# Reading a minibinder interface, edit by edit

The target is a cAMP-binding domain from Rhodobacterales, of the kind found in CRP and in regulatory subunits of cAMP-dependent protein kinases. The site is mostly helical, with neighbouring strands and loops, and mixes nonpolar and charged side chains.

Target sequence: MVLERLQQAARARLEAQASLRRFLRGEALLLRGDPGTSLMILKSGRAEISVTSAGGQKTILGVAEPEAILGDIACLDGGPRSADVFALEEASALVISRQEILRMLREDSESALLVIEALCEKARNASEMLEVKSLGSGAARLATCLLRLIEDGGGAAARDRVKVSQSWLGNYAGLTRENVNRQLRAWQSDGVAQVERGEIVILNHDALADIALEH

Starting 90-residue minibinder: DEAVILVRLAIKLLKLAVKKGFSYEETLQLLEDFYEYFLENGGTIEAALDFIKKNFPDDFPSFLDDDDDDDDDDDDESEERILFMAYLFQ

The predicted pose of the binder on its target:
């Protein structure tokens, strides 16, 4: 795809200007309210993108996989971070300062087109993130979230396991932990999934996909 | 310099669409239309400004100044719009 190739070219230029940082599980890559003075390219590990209300209610907006670009729009805008980004596991990311990004734009006029194409892709991803929240069925929401977790993080290797807590899944699917647990027990009884210590194993991907489509 | 200006215009356009209550699909379509118009009309800042003037004539003057005067003071924004912006501007 042309957009993907253009994004790869801009990416190579960004990576040439970056420094590498490592993050422990639970460490913040970006904090809501901090100034947008850099962007990051995730190189290993996964990270959650989330907001927390004044009452402490957490909503997970998505999961960043290796090669995701984080904090780019706020960095270009110069505004504050609008959400937190936390490492879900040991992670590493390339960090590029706002000054370096602006230098790239001044030196390479074609890079502005790549940024605009990236804005379009971010808007599409944000629209897809909100689509899950609009699903009427809790089963469909949970199924969709699980499928995304196994598809995006697996690369070429098949992945059947999701290493997250049921409470975390509830924050991602917009469900209580109790509703997540009840749904997972039903799926275990039906041979669709299996709950293990700290993991959920998907036993029947096709059945899970059918549930995600039920609306 | 031109590249920085173009990117700034695109971000301002995105913010305007969200402020005006465009759906997520309408916002995506607007950015794609902006990009296509820019390319088809010479790839210049003048083309980018012409697109904005044609589509948002009442708002066009604000794109000509360097201030970002969009201090979001509307607490009635829908949860969906708030989450959309939170995802974009992390």
């Amino acid at each position: 795809m042309v957009l993907e190739r253009l994004q790869q070219a801009a990416r190579a230029r960004l990576e040439a200007q970056a420094s590498l940082r490592r993050f422990l599980r639970g460490e913040a890559l970006l904090l809501r309210g901090d100034p947008g003075t850099s962007l990051m390219i995730l190189k290993s590990g996964r990270a959650e993108i989330s907001v927390t209300s004044a009452g402490g209610q957490k909503t997970i907006l998505g999961v960043a996989e290796p090669e995701a670009i984080l904090g780019d729009i706020a960095c270009l805008d110069g505004g504050p971070r609008s959400a937190d980004v936390f490492a879900l596991e040991e992670a590493s990311a390339l960090v590029i300062s706002r000054q370096e990004i602006l230098r790239m734009l001044r030196e390479d006029s074609e890079s502005a087109l790549l940024v605009i194409e990236a804005l379009c892709e971010k808007a599409r991803n944000a629209s897809e993130m909100l689509e899950v929240k609009s699903l009427g069925s809790g089963a469909a929401r949970l199924a969709t979230c699980l499928l995304r977790l196994i598809e995006d993080g697996g690369g070429a290797a098949a992945r059947d396991r999701v290493k997250v807590s049921q409470s975390w899944l509830g924050n991602y699917a917009g469900l209580t932990r109790e509703n997540v647990n009840r749904q997972l027990r039903a799926w275990q009884s039906d041979g669709v999934a299996q709950v293990e210590r700290g993991e959920i194993v998907i036993l029947n991907h096709d059945a899970l996909a059918d549930i995600a489509l039920e609306h | 310099d031109e590249a920085v200006i173009l990117v700034r215009l695109a971000i301002k356009l995105l913010k305007l669409a969200v402020k005006k209550g465009f759906s997520y699909e309408e916002t995506l379509q607007l950015l794609e239309d902006f990009y296509e118009y820019f390319l088809e009309n010479g790839g210049t800042i003048e083309a980018a400004l012409d697109f904005i003037k044609k589509n948002f004539p009442d708002d066009f003057p604000s794109f000509l100044d360097d201030d970002d005067d969009d201090d979001d003071d509307d607490d009635d924004e829908s949860e969906e719009r708030i989450l959309f912006m939170a995802y974009l501007f992390q």

All structures here, and the effect of every edit, come from computer prediction rather than measurement. Edits are always in the binder, and each mutant is compared with the baseline, the best design so far.

## 1. E32F

Q: What does an aromatic ring in place of a helix 2 glutamate do?

A: E32F is predicted to be harmless, and the baseline stays. The binder trades a salt bridge with target R124 for packing against target C120. Either the exchange is even or this position contributes little.

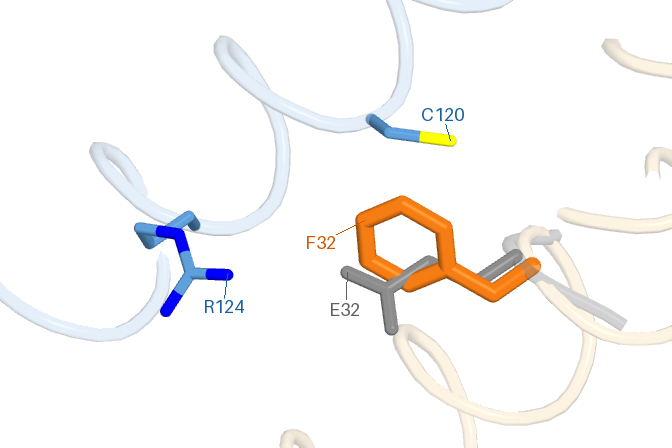
E32F near target C120 and R124, with the old side chain gray, the new one orange and target residues blue. Here and below, any dashes link polar atoms that lie close in one sampled model; the text counts only contacts that most of the models share.

## 2. I11L/F89K

Q: How does a leucine in helix 1 fare alongside a lysine in helix 5?

A: I11L/F89K underperforms in silico and is dropped. In the baseline, I11 rests against target L76 and D77, while F89 meets target I73 and hydrogen-bonds through its backbone to S82. The mutant cannot be placed reliably, so its contacts are unknown. A charge beside nonpolar I73 is a plausible cost, but the edits are not tested separately.

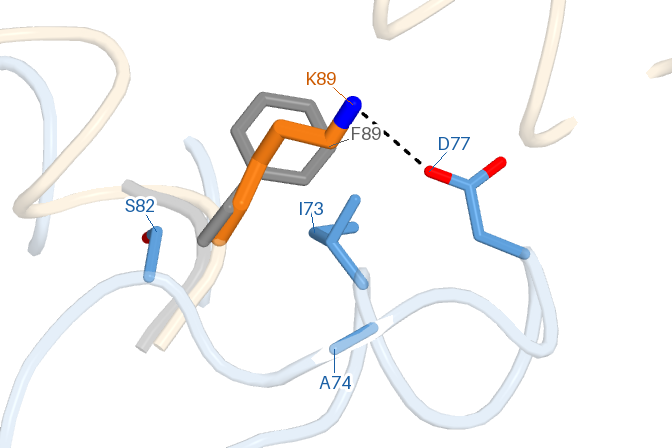
F89K with target I73, A74, D77 and S82.

## 3. D1N

Q: What follows from neutralizing the binder's first side chain?

A: D1N is predicted to be helpful and becomes the baseline. Both residues only graze target R106, so local contacts do not explain the gain. Far away, binder E80 reaches target L130, and binder Q90 shifts from target G71 and A83 to V85.

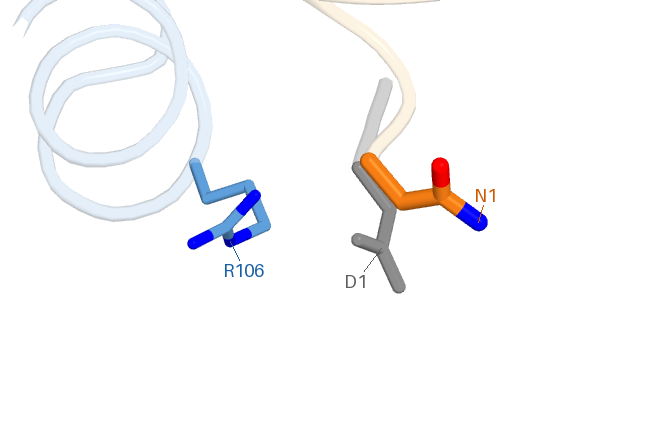
D1N beside target R106.

## 4. L83I

Q: Does it matter where this helix 5 side chain branches?

A: L83I is predicted to be very harmful and is discarded. Leucine touches target L61 and M129, whereas isoleucine touches L61 and L130. Binder I11 and L88 also lose target L119 and A126, respectively. Branching nearer the backbone may seat the helix differently, even though size and hydrophobicity are preserved.

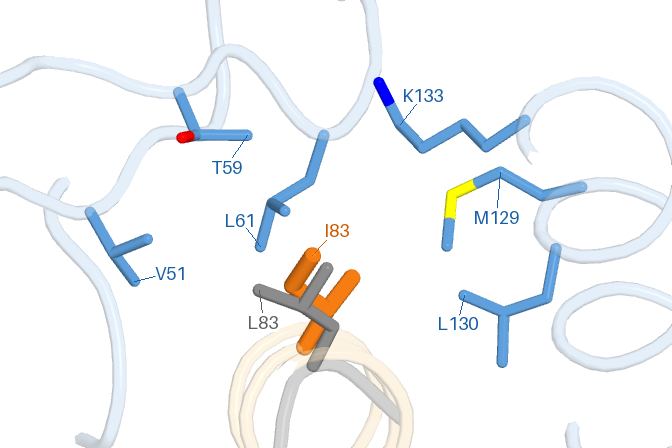
L83I among target V51, T59, L61, M129, L130 and K133.

## 5. A3K/E32D

Q: What about a lysine early in helix 1 with a shorter acid in helix 2?

A: In silico, A3K/E32D underperforms, so the baseline is unchanged. K3 keeps alanine's contacts with target L105 and S109 and adds A112. E32 only brushes target C120 in this baseline, and D32 has no consistent partner. Charge on a largely nonpolar patch may be unfavorable, though either edit could be responsible.

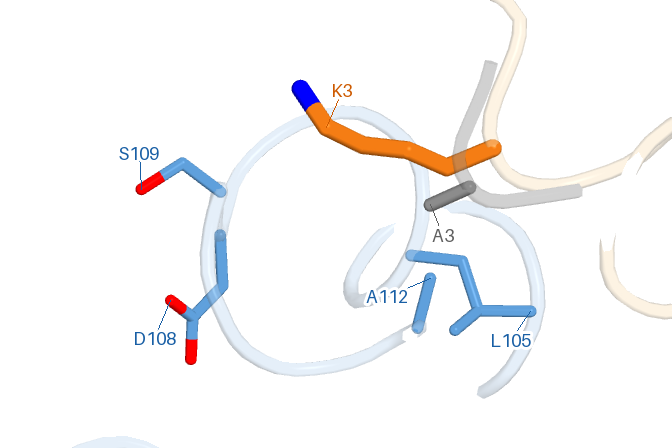
A3K with target L105, D108, S109 and A112.

## 6. F84S/F89L

Q: What happens when both phenylalanines of helix 5 are replaced?

A: F84S/F89L underperforms badly in silico and is set aside. F84 lies against target A126 and L130, but serine merely skims M129. L89 keeps target I73 and some backbone bonding to S82, yet loses D77 and the backbone-to-backbone bond. Binder M85 also loses its bond to target S82. Reduced nonpolar coverage probably loosens this segment, although the cost cannot be divided between the edits.

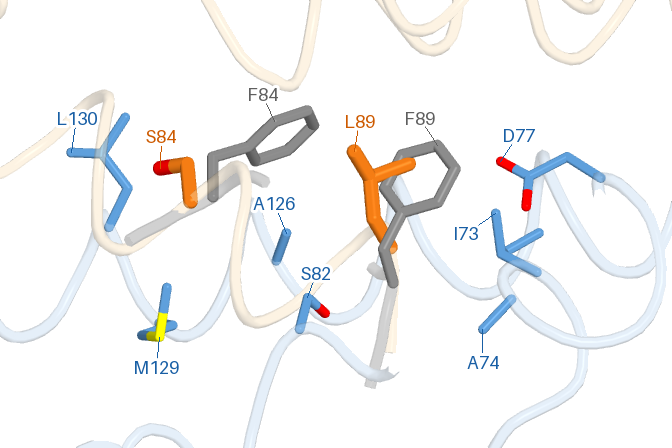
F84S and F89L with target I73, A74, D77, S82, A126, M129 and L130.

## 7. Y24P

Q: How does proline compare with tyrosine at this helix 2 position?

A: Y24P outperforms the baseline in silico and replaces it. Proline touches the same target residues, S127 and L130, and binder L83 gains target K133. The large ring is apparently unnecessary. Proline's rigidity may help position the helix, though the contacts cannot establish that.

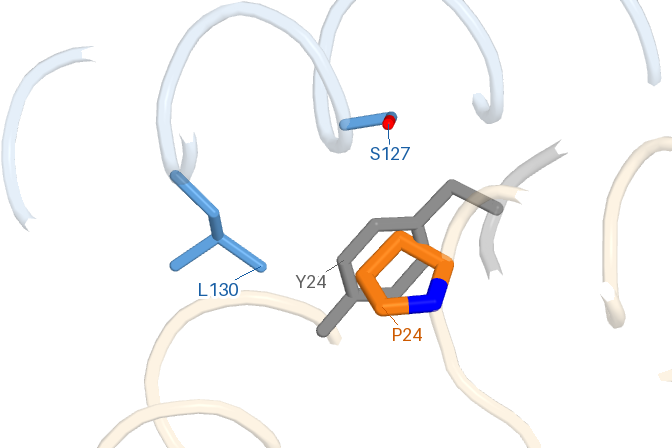
Y24P against target S127 and L130.

## 8. E80R

Q: What does a charge reversal in helix 5 do?

A: The prediction is that E80R is harmless, but it is not adopted. Both side chains lean on target L130, while binder L83 loses target K133. Their shared aliphatic stretch probably makes the contact, leaving the sign of the charge unimportant.

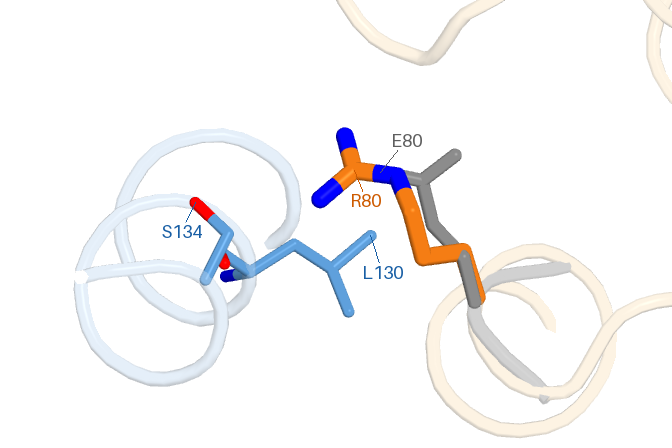
E80R near target L130 and S134.

## 9. I11N/L39Y

Q: How do an amide in helix 1 and a tyrosine in helix 2 fare together?

A: I11N/L39Y is predicted to be harmful and is not kept. N11 retains target L76 but not D77, and Y39 gives up leucine's contact with target L113. Binder F84 and F89 also lose target A123 and D77, respectively. Both edits remove aliphatic packing, so either could account for the decline.

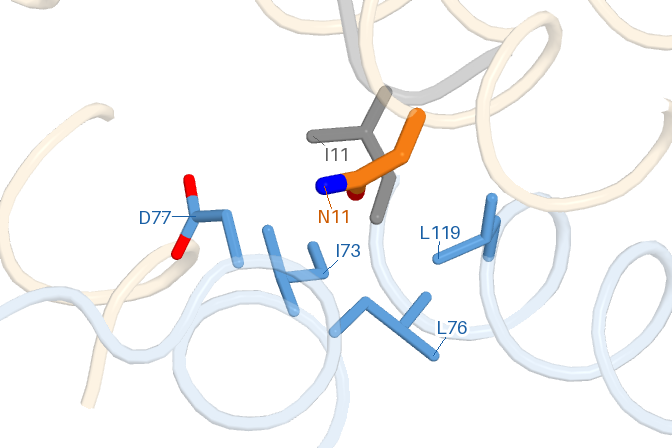
I11N with target I73, L76, D77 and L119.

## 10. A3P

Q: What is the effect of proline near the start of helix 1?

A: A3P makes no real difference in silico, and alanine stays. Proline keeps target L105 and adds S109. A helix's first turn often accommodates proline, which may explain the tolerance.

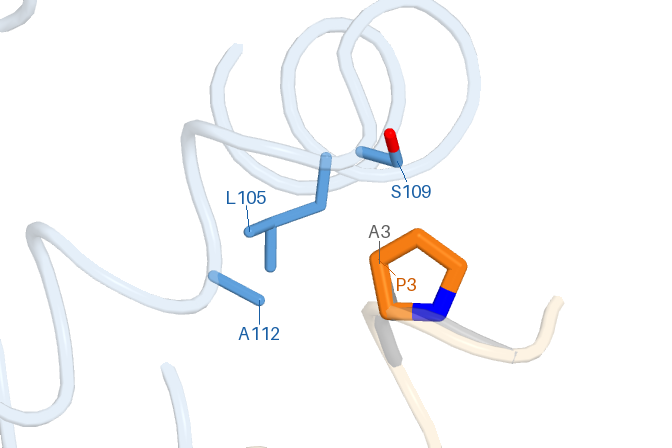
A3P with target L105, S109 and A112.

## 11. V4I/L28V

Q: What if one aliphatic side chain grows in helix 1 and another shrinks in helix 2?

A: V4I/L28V is predicted to be helpful, and both edits enter the baseline. I4 keeps target L102 and L105 and extends to R106. V28 keeps target R124 and exchanges C120 for A123. The pair may fit the surface more closely, but neither edit can be credited alone.

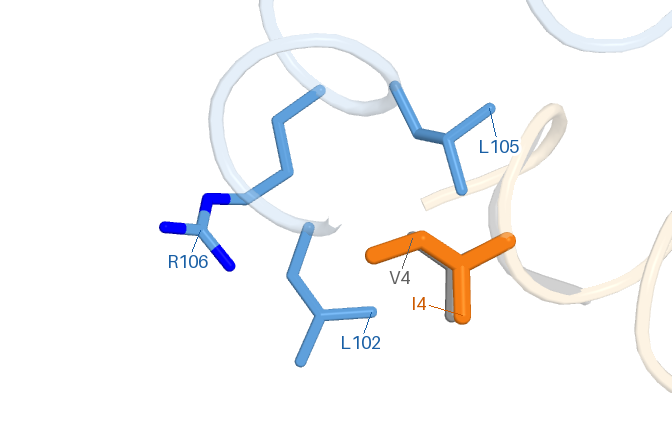
V4I with target L102, L105 and R106.

## 12. P24L/E32L

Q: How do two new leucines in helix 2 perform?

A: P24L/E32L falls far short in silico and is rejected. L24 keeps target L130 but loses S127. L32 keeps target C120 but cannot form the salt bridge this baseline makes with R124. Since E32F gives up that bridge harmlessly, position 24 is the likelier cause, although the backgrounds differ.

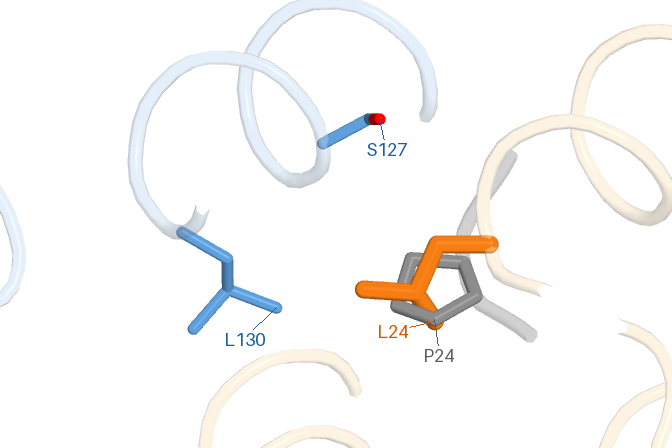
P24L beside target S127 and L130.

## 13. A3L/V28Y

Q: What comes of enlarging side chains in both helix 1 and helix 2?

A: A3L/V28Y is predicted to be strongly harmful, leaving the baseline as it is. L3 moves off target L105 onto S109 and A112. Y28 swaps target A123 for C120 and hydrogen-bonds to R124. In helix 5, binder L83 loses target L130, and binder F84 and L88 both lose target A123. Bulk at either edited position may displace the binder, outweighing the new bond.

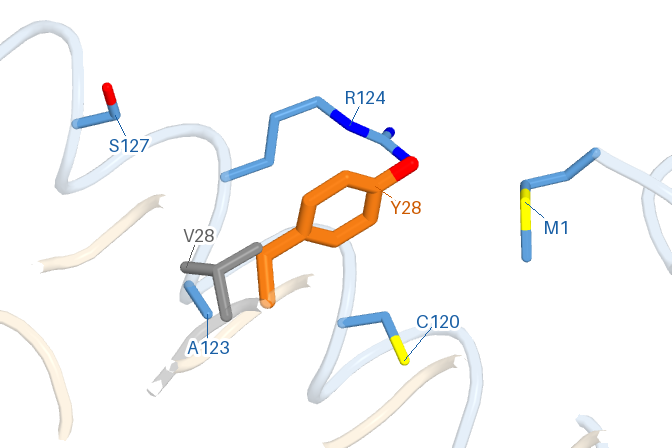
V28Y with target M1, C120, A123, R124 and S127.

## 14. L88D

Q: What does an acid in place of this helix 5 leucine do?

A: L88D underperforms by a wide margin in silico and is dropped. Leucine nestles among target I73, K122, A123 and A126, whereas aspartate makes only a backbone hydrogen bond to K122. Binder F84, A86 and F89 lose contacts too. Despite the nearby lysine, this pocket seems to need hydrocarbon rather than charge.

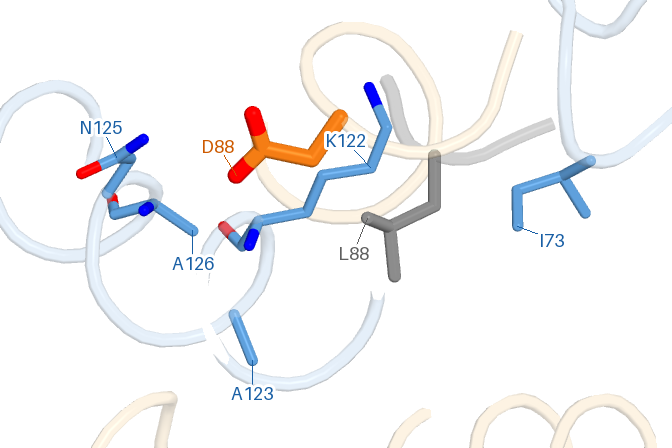
L88D with target I73, K122, A123, N125 and A126.

## 15. N1S/L88I

Q: How does a serine at the N terminus work with an isoleucine in helix 5?

A: N1S/L88I outperforms in silico, and both edits are carried forward. S1 stays against target R106, and I88 preserves all of leucine's partners, consistent with a hydrophobic pocket. Binder F84 gains target S127, while binder Q90 loses a backbone hydrogen bond to target R81. These small shifts do not reveal which edit helps.

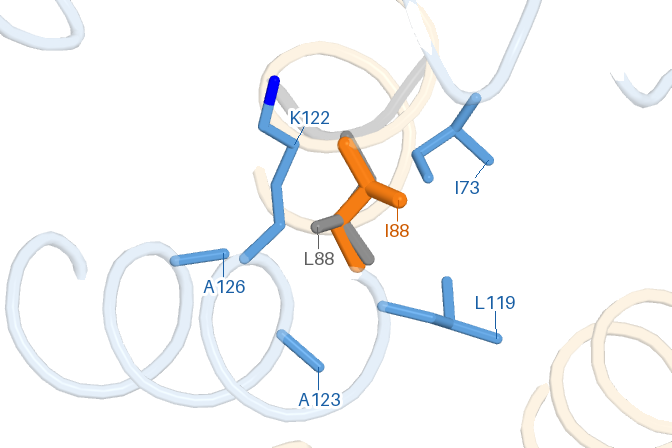
L88I with target I73, L119, K122, A123 and A126.

## The resulting design

Mutant 15 is the best overall. With D1S/V4I/Y24P/L28V/L88I, it far outperforms the start in silico, and its interface is predicted with confidence.

Final sequence: SEAIILVRLAIKLLKLAVKKGFSPEETVQLLEDFYEYFLENGGTIEAALDFIKKNFPDDFPSFLDDDDDDDDDDDDESEERILFMAYIFQ

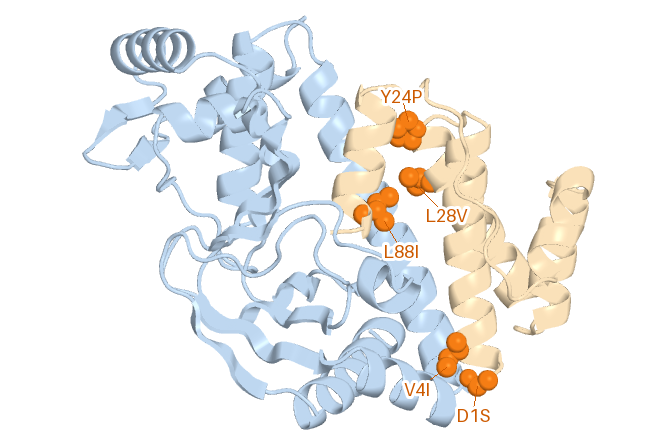
The final complex, with the target pale blue, the binder pale orange and side chains that differ from the start as orange spheres.

## What this target wants

The predictions favor nonpolar packing from helices 1, 2 and 5. In helix 5, single edits give the clearest evidence: binder position 83 prefers leucine to isoleucine beside target L61, and position 88 wants an aliphatic residue, not an acid, between target I73 and A126. Paired edits suggest keeping F84 over target A126 and L130, and F89 against target I73, with the binder's backbone bonded to target S82.

In helix 1, the favored design has isoleucines at 4 and 11, facing target L105 and L76, and a small residue at 3. In helix 2, it has proline at 24, valine at 28 and leucine at 39, the last against target L113. Of these, only the prolines at 3 and 24 are tested alone. A neutral residue is preferred at position 1, while 80 accepts either charge and the salt bridge from 32 appears optional.

The predictions argue against charge in nonpolar pockets and, more tentatively, against bulk at 3 or 28. They also caution against assuming that leucine and isoleucine are interchangeable.